Engineer: The target is a tetratricopeptide repeat protein from Pseudomonas.

Target sequence: SCAAGARAQLTFLRQAADLPDSAELKSRLAADAGDDEAAYQLAVQQLARQQYEAALDGLLKLFLRNRGYQDDLPRKTLVQVFDLLGNDHPLVTAYRRKLYQALY

Starting nanobody binder: EVQLQASGGGLVQAGGSLRLSCAASGSVFDLQQMAWYRQSPGKERELVAKSIGDSTKIADSVKGRFTISNDAAKNTVDLQMNSLKPEDTAVYYCNAVLLNFTRDSFSPKDVWGQGTQVTVSS

Modelled complex:
């Protein structure tokens, strides 16, 4: 389980290597804020660079806008990030609260 | 798994006061809300007060008489009941809500404590 966080981080690094760079993805989102693919891929680029708060914010927004995107990928990825950071991490506590407030 | 431990019920004369306390233990990292409900015989369980972070909500029927407070460090929620009336007689239940956000589900999960009897005599 301690190794699970390292594996998650490596997975994000591998995924990011095959994706457009952050500048291209931000440009796509500027042109179309509803570009779910660009939103998700930007979050992966941010996770690969350990920019967790930015990634969590983007994933939360995507989840709320289109929670079924790519077979529930926003939810599954949010859980992966929570597992990577750990239950006592301040960002996990904050984003679990944000999810609860948005859904209930 | 979260367990709730409640205390503070009993018998009191109308106009009196009681304080109920509820503590959550176990996997509290997933805990988002704690609340007090009550149920009188023949009636449905009703919300009395709830606490989410720094926000609280009090049922209209007890507003001005009951207050709810929490201690996030101890994961406790207390219900201070003042100016008690016979109609406040009920079994009071502590409730906690977990986010329950997993790879397989995002439906919140309720946890219920044992009820505690509050009886207000006229």
């Amino acid at each position: 389980s301690c190794a699970a966080g390292a594996r998650a981080q490596l997975t994000f690094l591998r995924q990011a290597a095959d994706l457009p760079d952050s500048a291209e993805l931000k440009s796509r989102l500027a042109a179309d804020a509803g570009d779910d693919e660009a939103a998700y891929q930007l979050a992966v680029q941010q996770l690969a660079r350990q920019q967790y708060e930015a990634a969590l914010d983007g994933l939360l927004k995507l989840f709320l806008r289109n929670r079924g995107y790519q077979d529930d990928l926003p939810r599954k990825t949010l859980v992966q990030v929570f597992d990577l950071l750990g239950n006592d991490h301040p960002l996990v506590t904050a984003y679990r609260r944000k999810l609860y407030q948005a859904l209930y | 798994e979260v367990q709730l431990q409640a205390s503070g019920g009993g018998l009191v004369q109308a106009g009196g006061s009681l304080r109920l306390s509820c503590a959550a233990s176990g996997s509290v990292f997933d805990l988002q809300q704690m609340a007090w409900y009550r149920q009188s015989p023949g009636k449905e369980r009703e919300l009395v007060a709830k606490s989410i972070g720094d926000s609280t909500k009090i049922a209209d029927s007890v507003k001005g008489r009951f207050t709810i407070s929490n201690d996030a460090a101890k994961n406790t929620v207390d219900l201070q009941m003042n100016s008690l009336k016979p109609e406040d007689t009920a079994v009071y239940y502590c409730n906690a809500v977990l986010l329950n956000f997993t790879r397989d589900s995002f439906s919140p999960k309720d946890v219920w404590g044992q009820g505690t009897q509050v009886t207000v005599s006229s």

Analyst: Every structure and binding outcome here comes from prediction, not measurement.

Engineer: The first mutation is F29E, in CDR1, where the binder's phenylalanine rests against target N87 and R96. Does it help or hurt binding?

Analyst: It is predicted to hurt badly, and the binder can no longer be placed reliably. An acid near arginine sounds attractive, but it probably cannot replace the ring's broad contact surface.

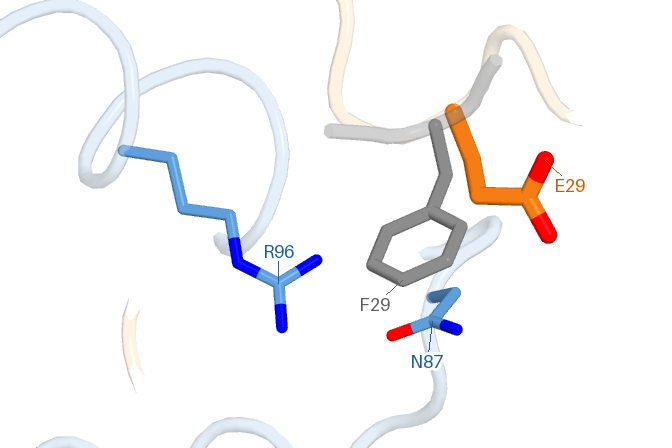
F29E is shown with the old side chain in gray, the new one in orange, and target N87 and R96 in blue. Only one of the repeated predictions is pictured each time, with dashes for its possible hydrogen bonds; the text follows the consensus of the predictions, so the two can differ.

Engineer: In CDR3, binder R103 has a backbone hydrogen bond to target R75, touches V79 and forms a salt bridge with D83. Is R103E favourable or unfavourable?

Analyst: Strongly unfavourable in the prediction, with no dependable pose. Reversing the charge likely turns attraction to target D83 into repulsion.

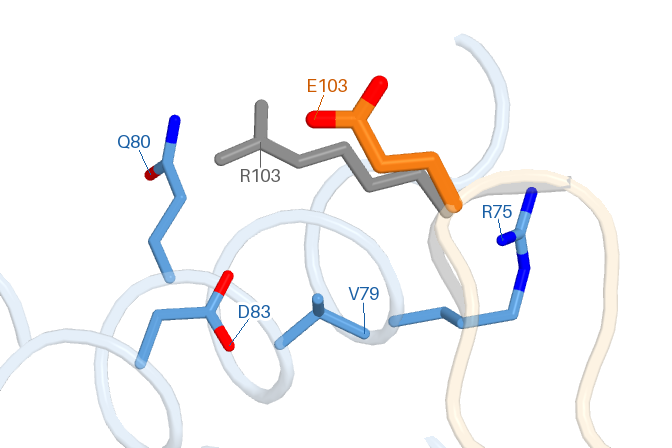
R103E is shown with target R75, V79, Q80 and D83.

Engineer: Binder L31 grazes target R97, binder L99 lies against target R96, L99 and Y100, and binder S105 grazes target R75. Is L31I/L99P/S105P an improvement or a regression?

Analyst: A large predicted regression, leaving the binding arrangement uncertain. Prolines restrict the backbone and could distort CDR3, but the mutations' individual effects cannot be separated here.

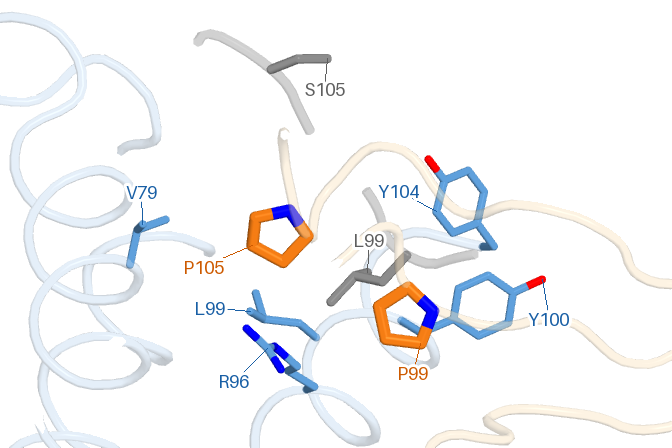
L99P and S105P appear with target V79, R96, L99, Y100 and Y104.

Engineer: Is there any binding benefit from F29N, replacing the ring beside target N87 and R96 with a neutral amide?

Analyst: None; it is a major predicted liability. The asparagine only brushes target N87. Binder F106 gains contact with target L103, while binder Q33 loses its packing against target Y100. Since a neutral residue also fares poorly, losing the ring seems costly whatever the charge.

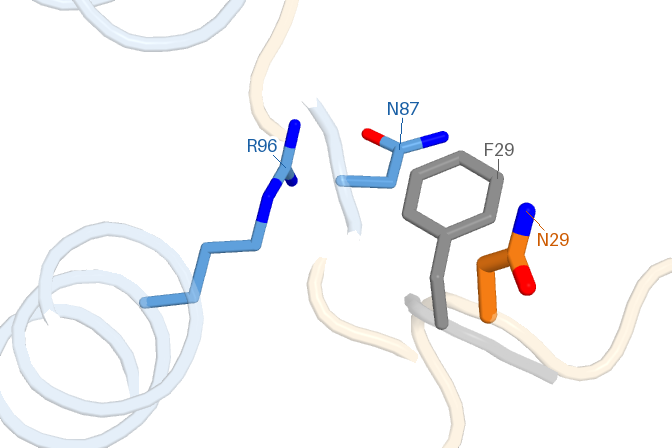
F29N is shown beside target N87 and R96.

Engineer: Binder F29 meets target N87 and R96, and binder Q33 touches and hydrogen-bonds to target Y100. Binder F106 contacts target F63, R67 and R75, with a backbone hydrogen bond to Y104. Would F29S/Q33N/F106V be a stronger or weaker candidate?

Analyst: Much weaker, the prediction suggests, and no trustworthy pose emerges. Every mutated side chain shrinks, so lost contact is plausible, though this mutant cannot apportion the blame.

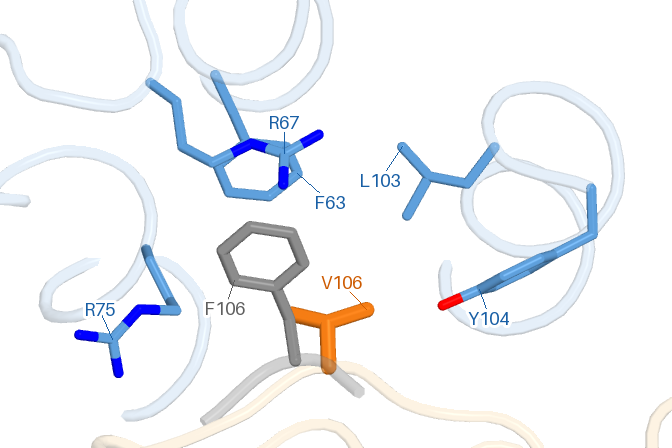
F106V appears with target F63, R67, R75, L103 and Y104.

Engineer: Binder D30 forms a salt bridge with target R96. Binder Q32 hydrogen-bonds to target R97 and, like I52 in CDR2, leans on target Y100. Does D30W/Q32I/I52E help or hurt?

Analyst: It is expected to hurt greatly, with no clear docking position. Together the mutations remove polar partners for the target's arginines and put a charge near its tyrosine ring, any of which might matter.

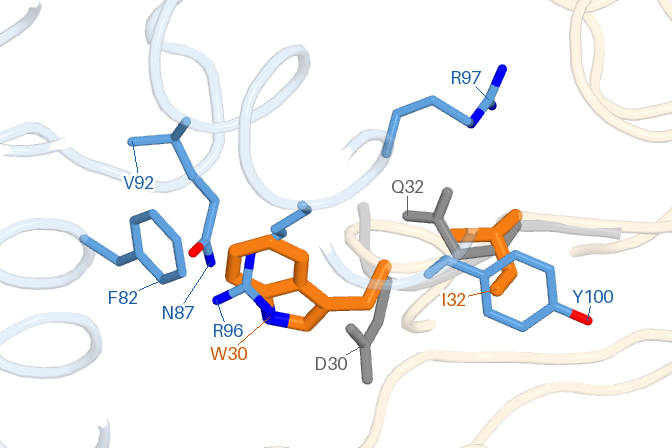
Q32I and D30W, overlaid on the earlier design's pose, appear with target F82, N87, V92, R96, R97 and Y100.

Engineer: Is F29S alone favourable or unfavourable, at that contact with target N87 and R96?

Analyst: Highly unfavourable as modelled, and the pose is unresolved. Glutamate, asparagine and serine all fare poorly, suggesting that this position needs a large nonpolar surface.

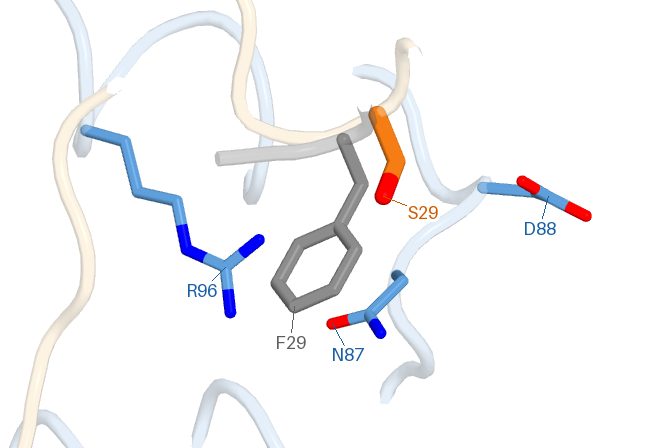
F29S is shown with target N87, D88 and R96.

Engineer: Binder L99, in CDR3, sits against target R96, L99 and Y100. Is L99I an improvement or a regression over the best design so far?

Analyst: A severe computed regression, without a reliable complex. Isoleucine is as large as leucine but branches nearer the backbone, so shape may matter as much as hydrophobicity here.

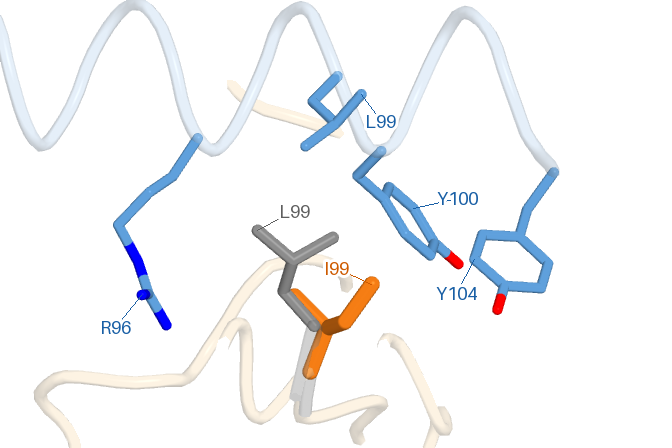
Binder L99I appears with target R96, L99, Y100 and Y104.

Engineer: Binder S105 only skims target R75. Any benefit from the much bulkier S105W?

Analyst: None. It is predicted to be a serious liability, and the binder's placement becomes doubtful. Tryptophan might crowd the interface or disturb the shape of CDR3.

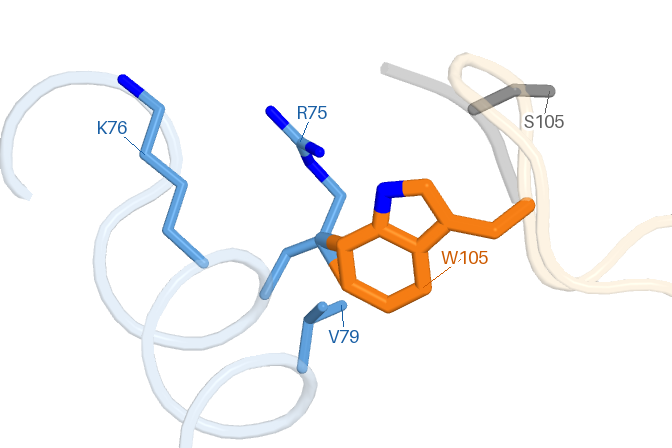
S105W is shown with target R75, K76 and V79.

Engineer: L99K puts a charge where the binder's leucine meets target R96, L99 and Y100. Is that mutant a stronger or weaker candidate?

Analyst: Far weaker, by prediction, with no convincing pose. Lysine probably suits neither the nonpolar contacts nor the positive charge of target R96.

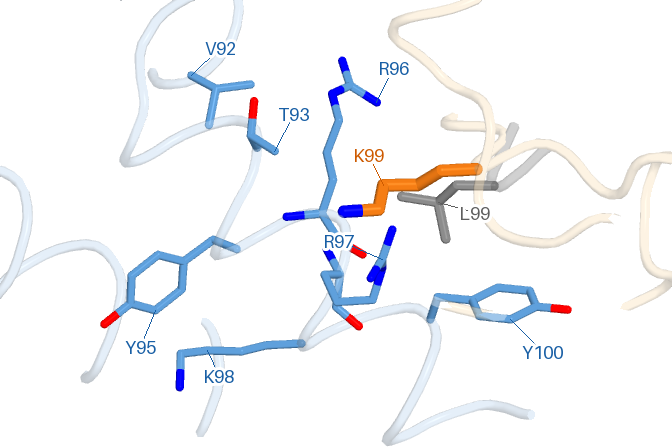
L99K, overlaid on the earlier design's pose, appears with target V92, T93, Y95, R96, R97, K98 and Y100.

Engineer: Binder S107 makes only glancing contact with target Y104. Does S107T help or hurt?

Analyst: It hurts predicted binding sharply, and no dependable arrangement emerges. That faint original contact does not explain why an added methyl group costs so much.

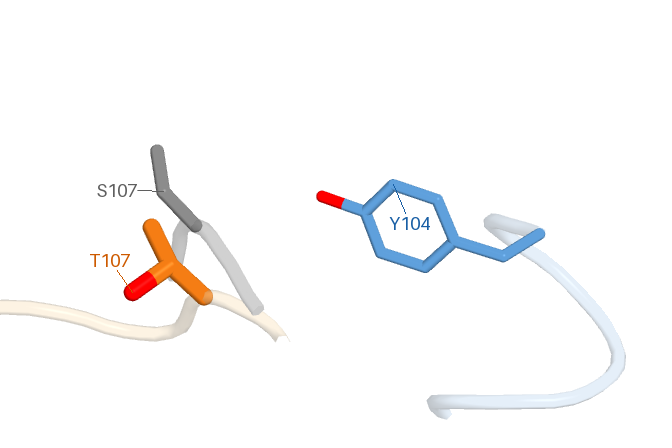
S107T is shown beside target Y104.

Engineer: Is S105T favourable or unfavourable, at the binder serine that brushes target R75?

Analyst: Unfavourable, according to the prediction. Threonine still brushes R75. Binder F106 gains contact with target L103 but loses target R75 and its backbone hydrogen bond to target Y104. Added bulk at binder position 105 may shift the neighbouring loop, which would also fit the tryptophan result.

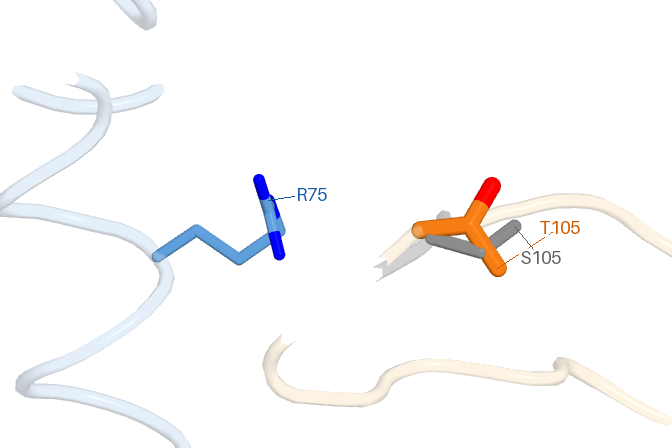
S105T is shown beside target R75.

Engineer: Binder F101, in CDR3, nestles among target F63, R75, L78, V79, F82 and L99. Is F101Y an improvement or a regression?

Analyst: A steep modelled regression, with the pose left uncertain. This pocket is mostly hydrophobic, and burying tyrosine's hydroxyl there without a partner is probably costly.

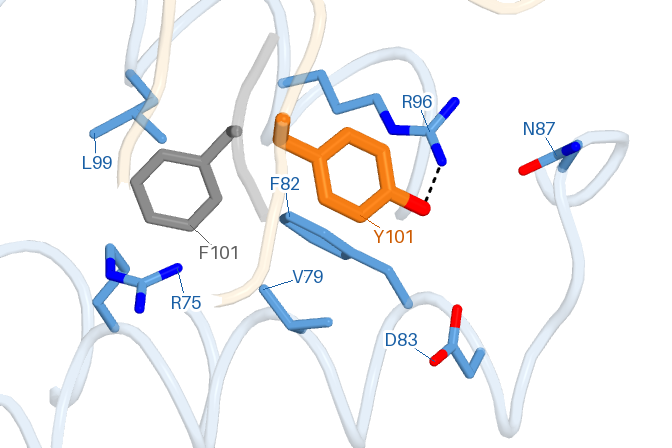
F101Y appears with target R75, V79, F82, D83, N87, R96 and L99.

Engineer: Any benefit from F101L, which replaces the ring in that same pocket with a smaller aliphatic side chain?

Analyst: Yes, a predicted benefit, and this becomes the best design so far. Leucine keeps contact with target R75, V79 and F82. Binder I52 now reaches target Q101. Binder F106 gains target L99 and L103, giving up R67, R75 and its backbone hydrogen bond to Y104. A smaller, fully nonpolar residue may let the loop settle better against the target's helices.

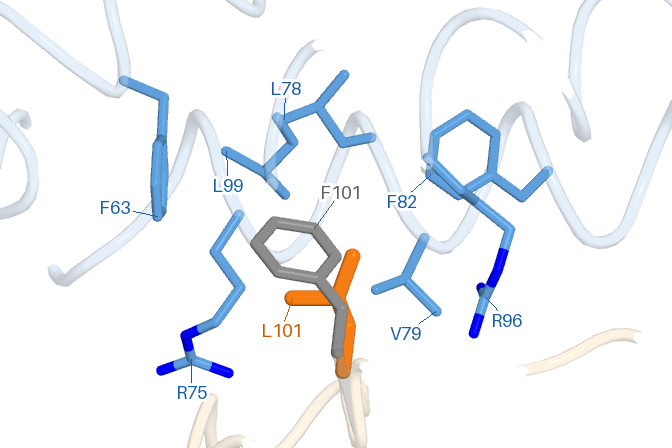
F101L appears with target F63, R75, L78, V79, F82, R96 and L99.

Engineer: With F101L retained, binder F106 lies against target F63, L99 and L103. Would adding F106I make a stronger or weaker candidate?

Analyst: Stronger, as modelled, so it is carried forward. Isoleucine holds those contacts and adds target R75. Binder L99 gains a backbone hydrogen bond to target R96, although binder Q32 loses its hydrogen bond to target R97, and binder Q33 its packing against target Y100. The compact side chain may fit this hydrophobic patch more easily than a ring.

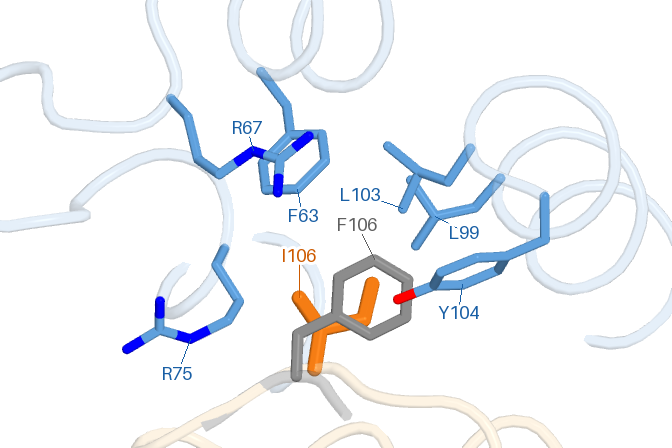
F106I appears with target F63, R67, R75, L99, L103 and Y104.

Engineer: In the F101L/F106I binder, K57 in CDR2 has no lasting target contact, R103 keeps only its backbone hydrogen bond to target R75, and binder P108 touches target Y104. Does K57S/R103L/P108V help or hurt?

Analyst: It is predicted to help, giving a new best design so far. Binder L103 keeps the backbone bond and adds contact with target K76 and V79, while binder V108 spans target Y100 and Y104. Binder Q32 and Q33 recover their lost interactions, but binder L99 loses contact with target L99 and Y100. The added nonpolar packing may explain the gain, though no single mutation can take credit.

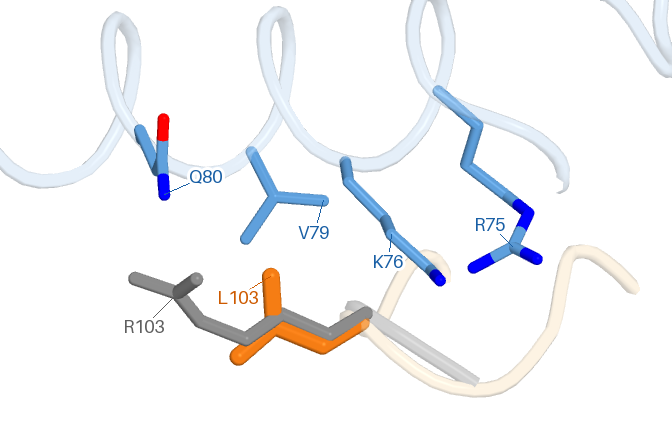
R103L is shown with target R75, K76, V79 and Q80.

Engineer: In that design, binder Q33 touches and hydrogen-bonds to target Y100, while binder D104 and S105 skim target R75. Is Q33I/D104N/S105T an improvement or a regression?

Analyst: A large predicted regression. Binder I33 still touches target Y100 but loses the hydrogen bond, and binder N104 and T105 still skim target R75. Binder Q32 loses its bond to target R97, while binder L99 regains target L99. The missing hydrogen bonds may matter, but S105T is unfavourable alone in the starting design, so Q33I cannot be singled out.

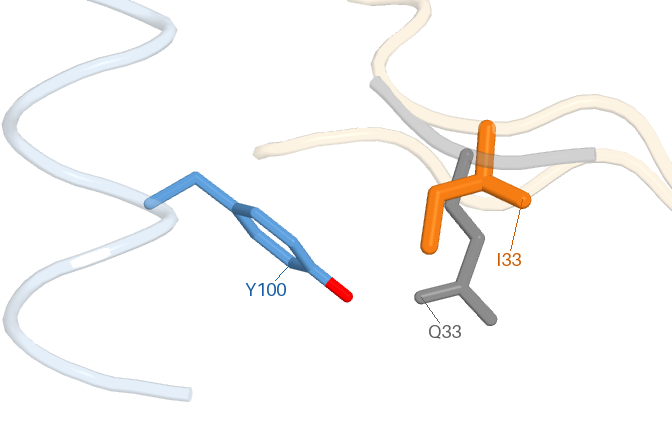
Q33I is shown beside target Y100.

Engineer: Binder L103 contacts target K76 and V79, with a backbone hydrogen bond to R75. Any benefit from L103I?

Analyst: No real benefit or harm is predicted, so leucine stays. Isoleucine keeps the backbone bond and target K76 but loses V79, suggesting some tolerance for shape here.

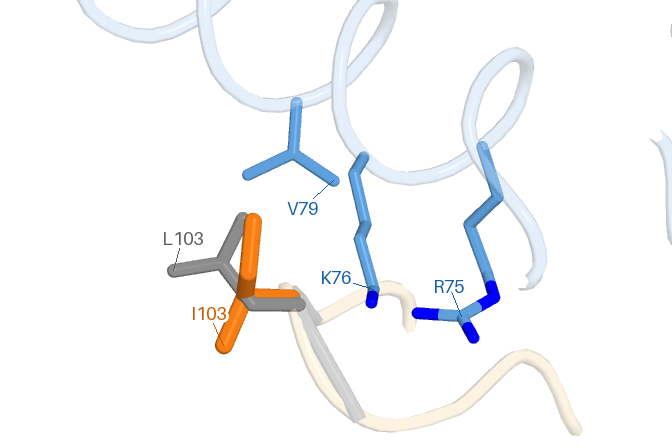
Binder L103I appears with target R75, K76 and V79.

Engineer: Binder L99 now rests against target R96 and makes a backbone hydrogen bond to it. Would L99I be stronger or weaker in this setting?

Analyst: Much weaker in the prediction, again without a reliable pose. Branching next to the backbone seems poorly tolerated in both settings, perhaps because it alters the path of CDR3.

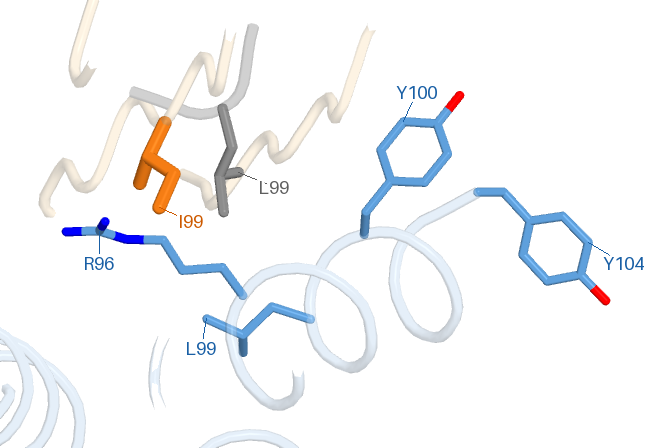
Binder L99I is shown with target R96, L99, Y100 and Y104.

Engineer: Which design is best overall?

Analyst: The one carrying K57S/F101L/R103L/F106I/P108V. It is predicted to bind far better than the starting nanobody, and its interface is modelled with confidence.

Final sequence: EVQLQASGGGLVQAGGSLRLSCAASGSVFDLQQMAWYRQSPGKERELVAKSIGDSTSIADSVKGRFTISNDAAKNTVDLQMNSLKPEDTAVYYCNAVLLNLTLDSISVKDVWGQGTQVTVSS

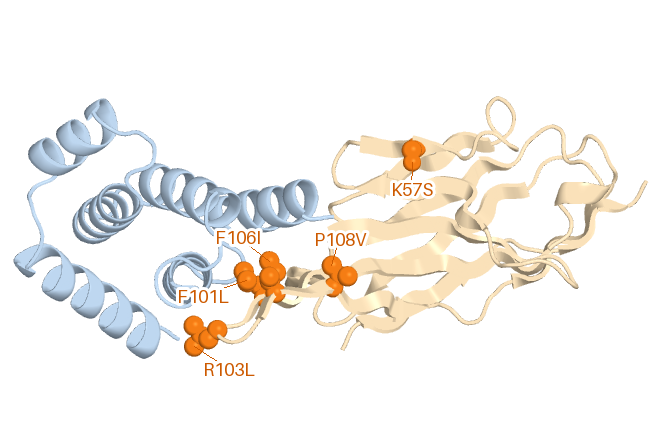
The whole final complex shows the target in pale blue and the binder in pale orange, with side chains that differ from the start as orange spheres.

Engineer: What does this target want from a binder?

Analyst: The predictions favour aliphatic CDR3 side chains against the target's helices. The clearest cases are binder L101, against target R75, V79, F82 and L99, and binder I106, against target F63, R75, L99 and L103. Each improves on phenylalanine as a single mutation. Binder L103 and V108 extend the nonpolar contact, though their support comes from a combined mutant. Backbone hydrogen bonds tie binder L99 to target R96, and binder T102 and L103 to target R75.

The favoured design also surrounds target Y100 with binder Q32, Q33, I52, V97 and V108. It keeps polar partners in CDR1: D30 for target R96, Q32 for target R97 and Q33 for target Y100, although no mutant isolates their contributions.

The predictions argue for keeping the binder's phenylalanine at 29, leucine at 99 and serines at 105 and 107. They weigh against smaller polar residues at 29, isoleucine or lysine at 99, tyrosine at 101 and glutamate at 103. Even where the binder's serines scarcely reach the target, extra bulk is predicted to cost binding.